# Exploring a nanobody against a Sphingobacterium response regulator

The target is a response regulator from Sphingobacterium, possibly a single domain of it.

Target sequence: MKNLIIILFGKNEEILHTLQRIITGTSGWQAVIQQDLSTCKKYLSSYPVDILLLSSGLSTLEETEIMDHLSYLDHPIGLIKHYGGGSGLLKNEIYSLFPDLIPSK

Starting nanobody, numbered sequentially along the chain: QVQLQESGGGLVQAGGSLRLSCAASGTTSNTFYMGWYRQAPGKERELVAGIYAQGITNYADSVKSRFTISRDNAKNTVYLQMNSLKPEDTAVYYCAADVYSGGRERYWGQGTQVTVSS

Structure prediction before any mutation:
């Protein structure tokens, strides 16, 4: 079982909950919803996270600040910008980032 | 294991340009991010520019509009075009690669010296 922890950072609750359902439908994958910049930064600094996913509603300042925060961390975290809201593309974006997760056959 | 080989550093006059290259070799199939960091004497290593495999870039504020990062995925190589160089850009420049293979790991190059004279 491959464990994956994804932060979903955005402002649109309906989109965030839809993405969370899709992610948690895969065994071992977890999604943590964050809507506030300062708590999102704290979470990234405090817990192991594999992917930060940026969702709808973020300001340019919030995007810039969270991406700058990632570069300050001494461990690598993947980044996905998922503003189109297309839930059917989410797994493809994750697999493109981490091809090792693609199921065999 | 990923190995990184940097090239393109050197001595240049203020206002000049340099292009750094970093080629990744070894087990490179799961590299999701590559970036340039720099460290001046007596200072901490800082981000200069980074690029994700899907093309998303980020830059330090001090180099925005002057530096451009690009990536050739077929060659597993990133480039840093540095224009309008200033003496404060003088540092050792390090390439880094982030890999996901059963976990997340970062690999570092040996560094290349960039010296900008006034």
């Amino acid at each position: 079982m491959k464990n994956l922890i994804i932060i979903l950072f955005g402002k649109n609750e309906e989109i965030l909950h839809t993405l969370q359902r899709i992610i948690t439908g895969t065994s071992g994958w977890q999604a943590v919803i964050q809507q506030d910049l300062s708590t999102c930064k704290k979470y990234l600094s405090s817990y192991p996270v594999d992917i930060l996913l940026l969702s709808s509603g973020l300001s340019t300042l919030e995007e810039t600040e969270i991406m700058d925060h990632l570069s300050y961390l001494d461990h690598p975290i993947g980044l996905i910008k998922h503003y189109g809201g297309g839930s059917g593309l989410l797994k493809n974006e994750i697999y493109s980032l981490f091809p090792d997760l693609i199921p065999s056959k | 294991q990923v190995q990184l080989q940097e090239s393109g550093g050197g001595l240049v006059q203020a206002g000049g340009s340099l292009r750094l290259s970093c080629a990744a070799s070894g087990t490179t199939s799961n590299t999701f991010y590559m970036g340039w960091y720099r460290q001046a004497p007596g200072k901490e290593r800082e981000l200069v520019a980074g690029i994700y495999a899907q093309g998303i870039t980020n830059y330090a504020d001090s180099v925005k509009s002057r530096f451009t990062i690009s990536r050739d995925n077929a060659k597993n190589t990133v480039y840093l075009q540095m224009n309008s160089l200033k003496p404060e850009d003088t540092a050792v420049y390090y390439c880094a690669a982030d890999v996901y293979s059963g976990g997340r790991e970062r690999y570092w190059g040996q560094g290349t010296q960039v010296t900008v004279s006034s």

Binding was never measured: every structure and outcome here is a computational prediction.

## 1. What follows from changing tyrosine 52 to tryptophan and asparagine 58 to leucine?

In the binder's CDR2, Tyr52 rests on target Gly78 and Leu79, while Asn58 only grazes Met67 and Ser71. The calculation strongly favors this mutant, which becomes the parent, the design that further substitutions build on and are compared with.

Trp52 reaches target Met67, Leu70 and Leu79, and Leu58 lies against Met67 and Asp68. Greasier side chains probably cover this largely hydrophobic patch better, though neither substitution can be credited alone.

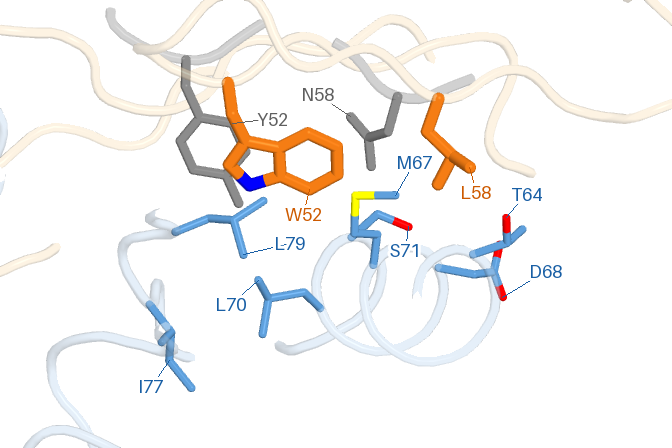
Tyrosine 52 to tryptophan and asparagine 58 to leucine near target Met67, Leu70 and Leu79, with old side chains gray, new ones orange and target residues blue. The close-ups each come from a single predicted structure, whose polar contacts are dashed; the text follows the consensus of the predictions, so the two can differ.

## 2. What about phenylalanine 32 to arginine with arginine 104 to methionine?

The binder's Phe32, in CDR1, covers target Pro76, Ile77, Gly78 and Phe98. Arg104, in CDR3, forms a salt bridge with target Asp50 and hydrogen-bonds to the backbone of Val49 and Pro76. Predicted affinity is essentially unchanged, so the parent stays.

Arg32 hydrogen-bonds to the target's Leu97 backbone, and Met104 leans on Pro76 and Phe98. These contacts may offset the losses.

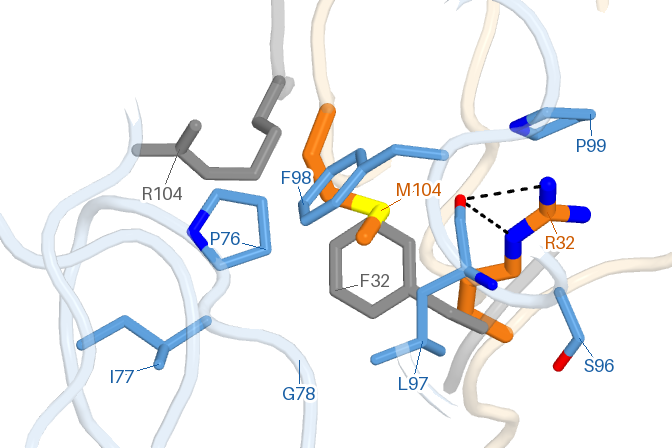
Phenylalanine 32 to arginine and arginine 104 to methionine near target Pro76, Leu97 and Phe98.

## 3. How does glutamine 54 to asparagine fare?

Gln54, in CDR2, touches target Ile80 and hydrogen-bonds to the Lys81 backbone. Predicted affinity is higher, and this mutant becomes the parent.

Asn54 bonds to the target's Leu79 backbone instead, while binder Trp52 gains a bond to the Ile77 backbone. The amide, one carbon shorter, may seat the loop more snugly along this target strand.

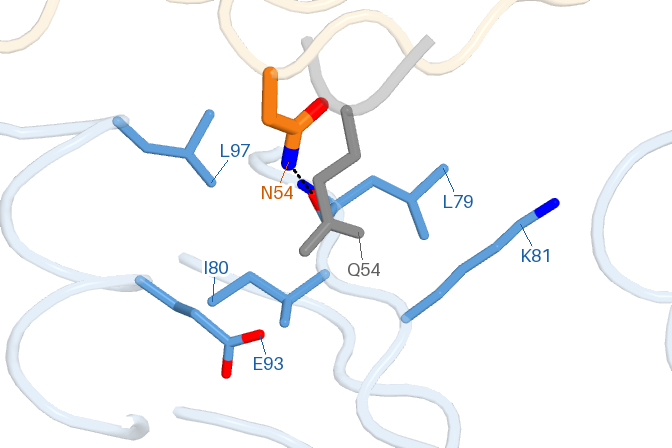
Glutamine 54 to asparagine beside target Leu79, Ile80 and Lys81.

## 4. What comes of leucine 58 to phenylalanine with arginine 104 to lysine?

Leu58 sits on the target helix at Met67 and Ser71, and Arg104 pairs with target Asp50. The mutant is strongly disfavored by the calculation and is set aside.

Lys104 keeps arginine's contacts, Phe58 adds target Asp68, and binder Tyr100 loses Asn3 and Leu4. A rigid ring may fit the helix poorly, but the contacts do not settle the cause.

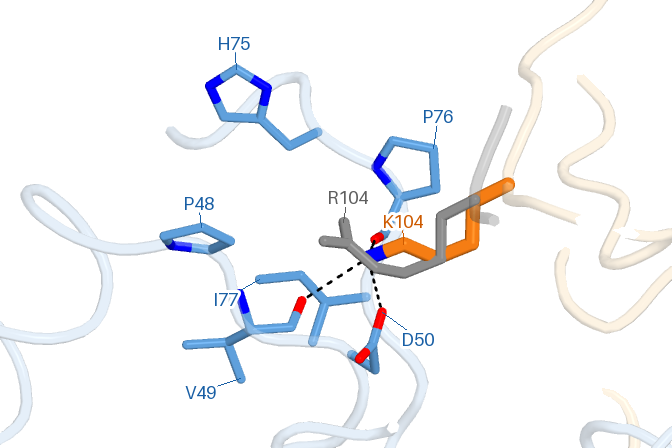
Arginine 104 to lysine near target Val49, Asp50 and Pro76.

## 5. What happens with tyrosine 100 to asparagine and arginine 104 to serine?

Tyr100, in CDR3, lies against target Leu4, Phe98 and Leu101 and bonds to the Asn3 backbone, while Arg104 holds Asp50. Predicted affinity is much lower, and the parent stands.

Asn100 keeps only target Phe98, and Ser104 only Pro76. Lost hydrophobic cover or the lost salt bridge could be responsible.

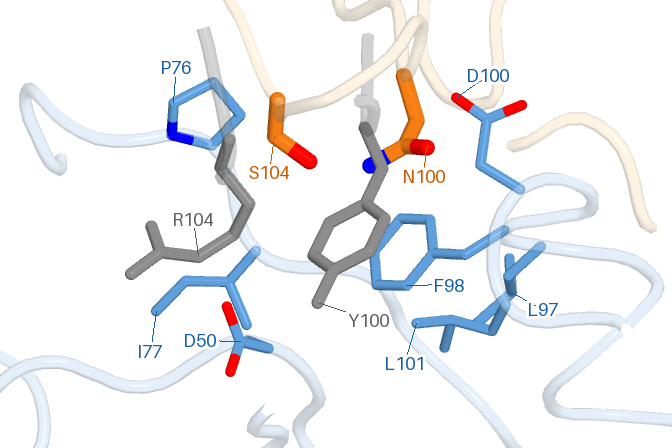
Tyrosine 100 to asparagine and arginine 104 to serine near target Asp50, Pro76, Phe98 and Leu101.

## 6. What does arginine 104 to tyrosine do?

Arg104 engages target Val49, Asp50 and Pro76. The calculation heavily disfavors the substitution, so it is dropped.

Tyr104 bonds to the target's Asp50 backbone but loses the salt bridge and the Pro76 contact. Since the methionine mutant held level without that bridge, poor fit of the ring may matter more than charge.

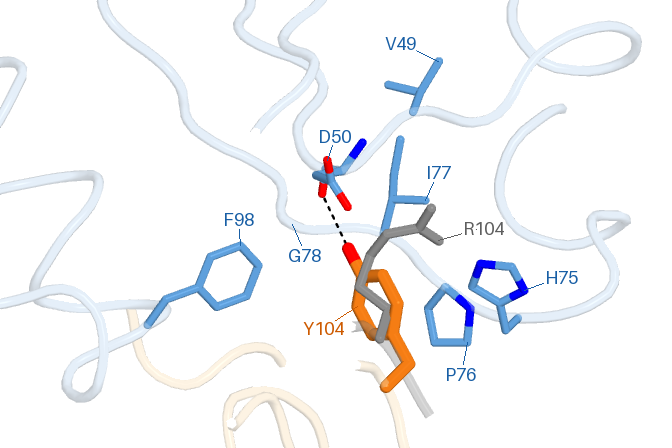
Arginine 104 to tyrosine near target Val49, Asp50 and Pro76.

## 7. And tyrosine 100 to valine with arginine 104 to glycine?

Tyr100 spans target Leu4, Phe98 and Leu101, and Arg104 reaches Asp50 and Pro76. Predicted affinity is lower, leaving the parent in place.

The binder shifts on the target, with Val100 touching only Phe98 and Gly104 skimming Asp74 to Pro76. Valine is hydrophobic but probably too short to stand in for tyrosine, and glycine's flexibility may contribute.

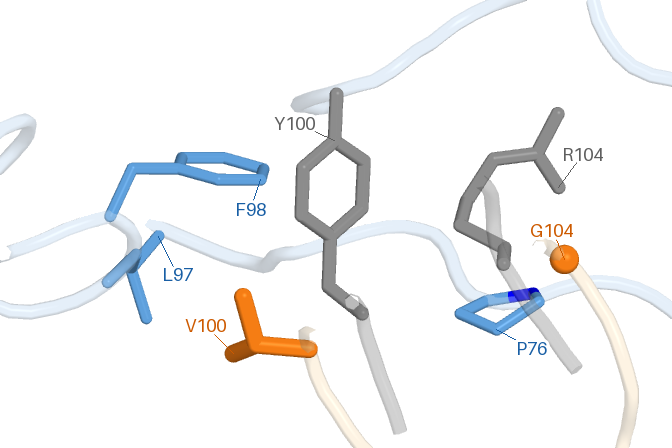
Tyrosine 100 to valine and arginine 104 to glycine near target Pro76, Leu97 and Phe98, with the old binder overlaid on the new pose.

## 8. How do alanine 53 to valine and arginine 104 to serine compare?

Ala53, in CDR2, only brushes target Ser96 and Leu97, while Arg104 makes its salt bridge and backbone bonds. This mutant is favored by the calculation and takes over as parent.

Val53 settles against target Leu97, and Ser104 touches only Pro76. The added hydrophobic contact may drive the gain, although valine is not tested alone. The salt bridge appears dispensable, which points to the loss of Tyr100 as the problem in mutant 5.

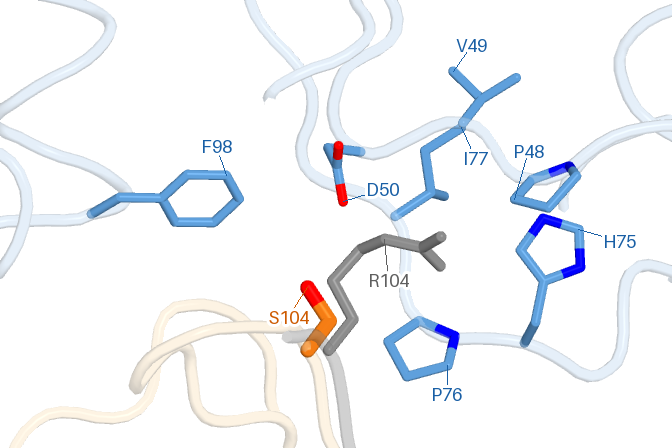
Arginine 104 to serine near target Asp50 and Pro76.

## 9. What results from leucine 58 to phenylalanine with glycine 102 to valine?

Leu58 now contacts target Met67, Leu70 and Ser71, while Gly102, in CDR3, has no lasting target contact. Predicted affinity falls sharply, and the parent is kept.

Phe58 trades target Leu70 for Asp68, and Val102 makes no stable contact either. A second setback with Phe58 suggests that leucine's shape suits the helix better, though valine could also strain CDR3.

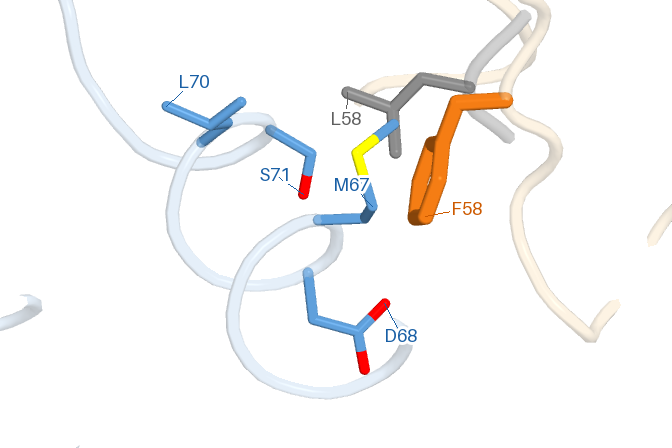
Leucine 58 to phenylalanine near target Met67, Asp68, Leu70 and Ser71.

## 10. What about phenylalanine 32 to leucine with leucine 58 to alanine?

Phe32 covers target Ile77, Gly78, Leu97 and Phe98, and Leu58 covers Met67, Leu70 and Ser71. The calculation strongly disfavors the pair, and neither is retained.

Leu32 gains target Pro76 but loses Phe98, while Ala58 scarcely reaches Met67. Both side chains shrink, probably leaving hydrophobic surface uncovered.

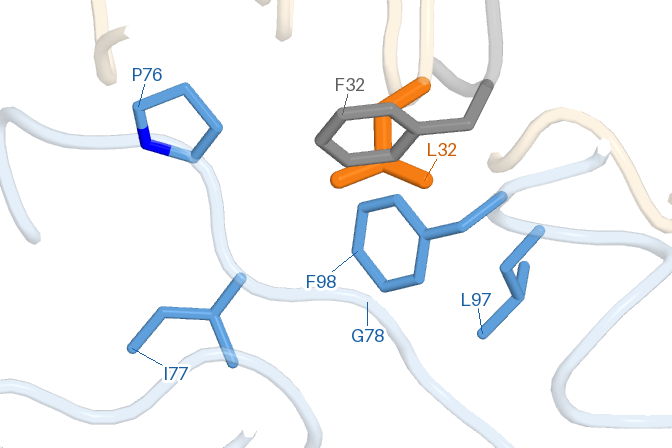
Phenylalanine 32 to leucine near target Pro76, Leu97 and Phe98.

## 11. What is the effect of arginine 106 to tyrosine?

Arg106, in CDR3, only grazes target Asp74, His75 and Pro76. Predicted affinity is far lower, so the parent remains.

The mutant cannot be placed reliably on the target. Arginine's faint contacts do not explain this; it may support the loop's shape or complement nearby negative charge.

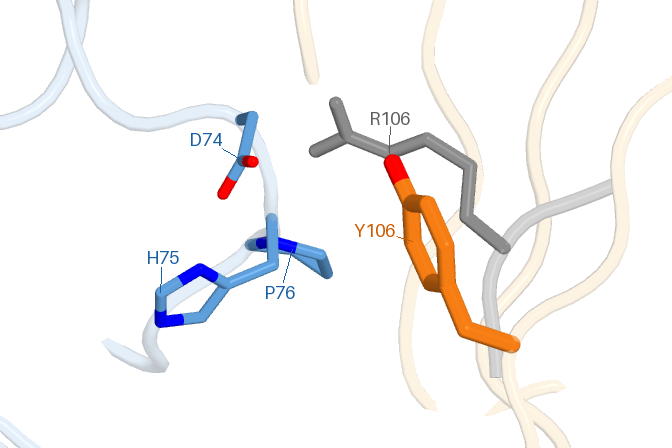
Arginine 106 to tyrosine near target Asp74, His75 and Pro76.

## 12. How does phenylalanine 32 to lysine fare with arginine 106 to proline?

Phe32 lies in the target patch around Leu97 and Phe98, and Arg106 skirts the Asp74 to Pro76 loop. This mutant is heavily disfavored by the calculation and is discarded.

No dependable binding arrangement emerges. Lysine brings charge to a greasy surface and proline restricts the backbone, but the earlier tolerance of Arg32 makes position 106 the likelier cause.

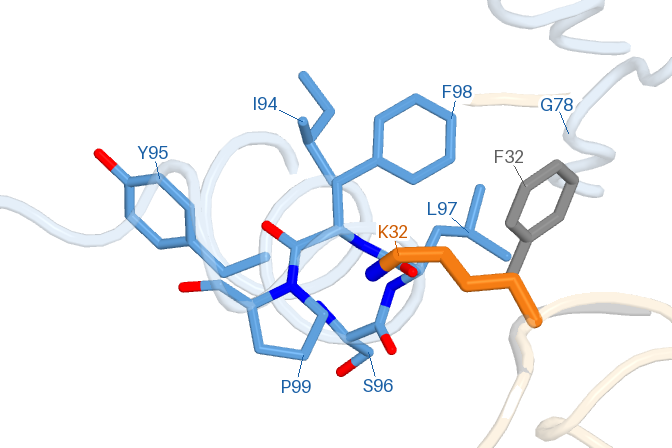
Phenylalanine 32 to lysine near target Gly78, Leu97 and Phe98, with the mutant overlaid on the parent's pose.

## 13. What follows from leucine 58 to lysine and tyrosine 100 to isoleucine?

Leu58 rests on target Met67, Leu70 and Ser71, and Tyr100 on Leu4, Phe98 and Leu101. Predicted affinity drops steeply, and the parent carries on.

The binder's position becomes uncertain. Adding charge at one hydrophobic contact while shortening another plausibly weakens both.

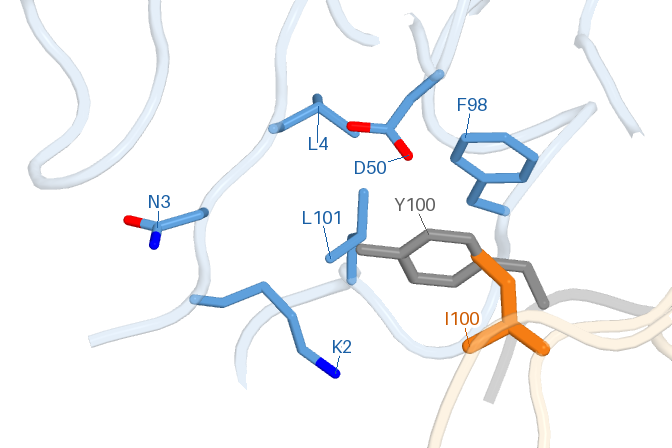
Tyrosine 100 to isoleucine near target Leu4, Phe98 and Leu101, with the mutant overlaid on the parent's pose.

## 14. What happens with tryptophan 52 to methionine and isoleucine 56 to phenylalanine?

Trp52 bonds to the target's Ile77 backbone and lies over Gly78 and Leu79, while Ile56, also in CDR2, runs along Leu79 to Lys81. The calculation strongly disfavors this mutant, which goes no further.

The prediction finds no trustworthy pose. Methionine lacks tryptophan's flat ring and hydrogen-bond donor, and phenylalanine may crowd the strand, so either could be responsible.

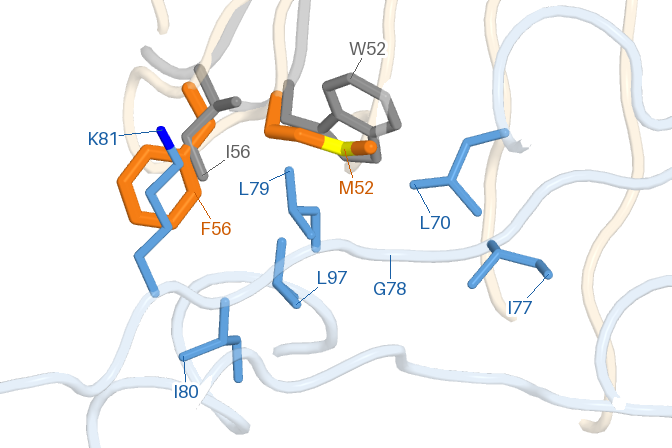
Tryptophan 52 to methionine and isoleucine 56 to phenylalanine along target Ile77 to Lys81.

## 15. What does phenylalanine 32 to proline do?

Phe32 links target Ile77 and Gly78 with Leu97 and Phe98. Predicted affinity is much lower, and the parent is retained.

Pro32 makes no lasting contact, binder Val53 loses target Leu97, and Leu58 loses Leu70 and Ser71. Proline probably lacks the reach and may also distort CDR1.

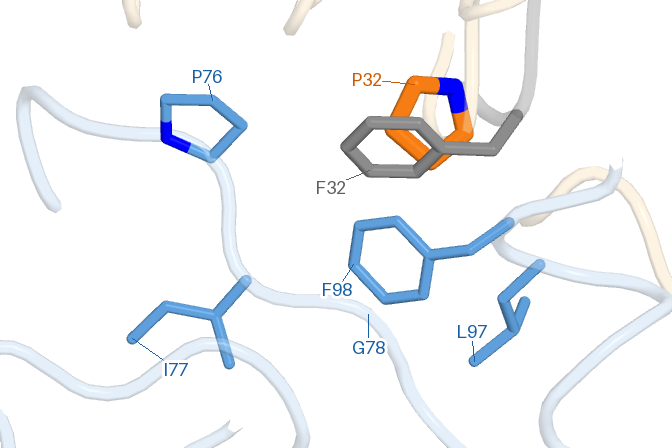
Phenylalanine 32 to proline near target Ile77, Gly78, Leu97 and Phe98.

## 16. And threonine 57 to glutamate?

Thr57, in CDR2, has only a glancing contact with target Met67. The calculation is indifferent to the substitution, so the parent stays.

Glu57 is just as peripheral, and its charge probably remains exposed to water.

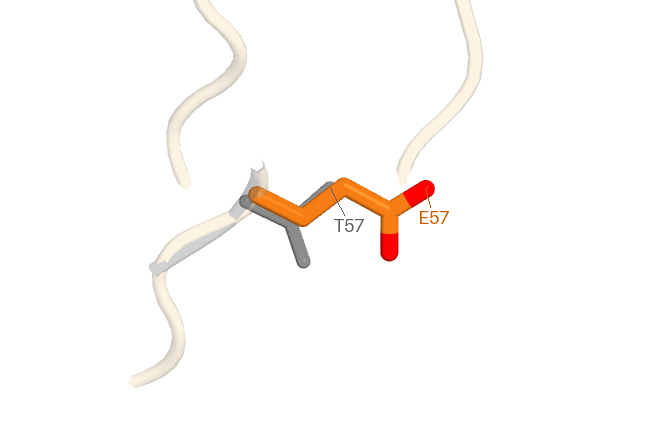
Threonine 57 to glutamate, with no target residue near enough to draw.

## What does this target want from a binder?

The best design is mutant 8, carrying Trp52, Val53, Asn54, Leu58 and Ser104. Its interface is confidently modelled, and its predicted affinity is far higher than that of the starting nanobody.

Final sequence: QVQLQESGGGLVQAGGSLRLSCAASGTTSNTFYMGWYRQAPGKERELVAGIWVNGITLYADSVKSRFTISRDNAKNTVYLQMNSLKPEDTAVYYCAADVYSGGSERYWGQGTQVTVSS

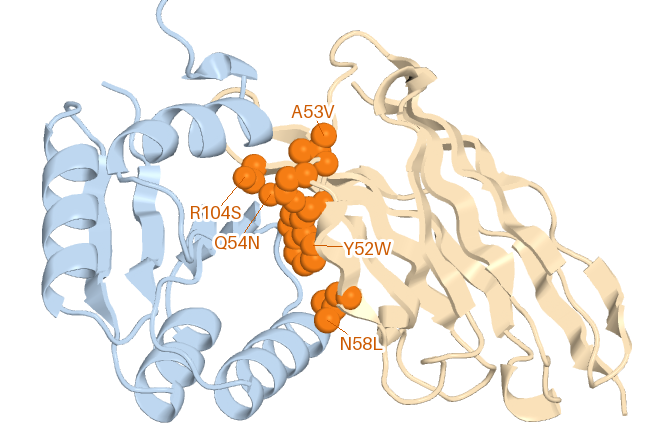
The final complex, with the target pale blue, the binder pale orange and side chains that differ from the start as orange spheres.

The predictions favor well-fitted hydrophobic side chains, with hydrogen bonds to the target's exposed backbone. Along the target's Ile77 to Lys81 stretch, they prefer binder Trp52, Ile56 and the short amide of Asn54. The helix bearing target Met67 and Leu70 suits a medium aliphatic residue, Leu58. The target patch of Leu4, Leu97, Phe98 and Leu101 suits aromatic binder residues at 32 and 100, with Val53 alongside. Many of these preferences rest on paired substitutions and are less certain individually.

The calculations favor keeping the binder's Arg106 despite its sparse contacts, while position 104 needs no salt bridge and position 57 tolerates a negative charge. They argue against proline at 32 and tyrosine at 104 or 106 and, more tentatively, against shrinking Tyr100 or putting an aromatic, tiny or charged residue at 58.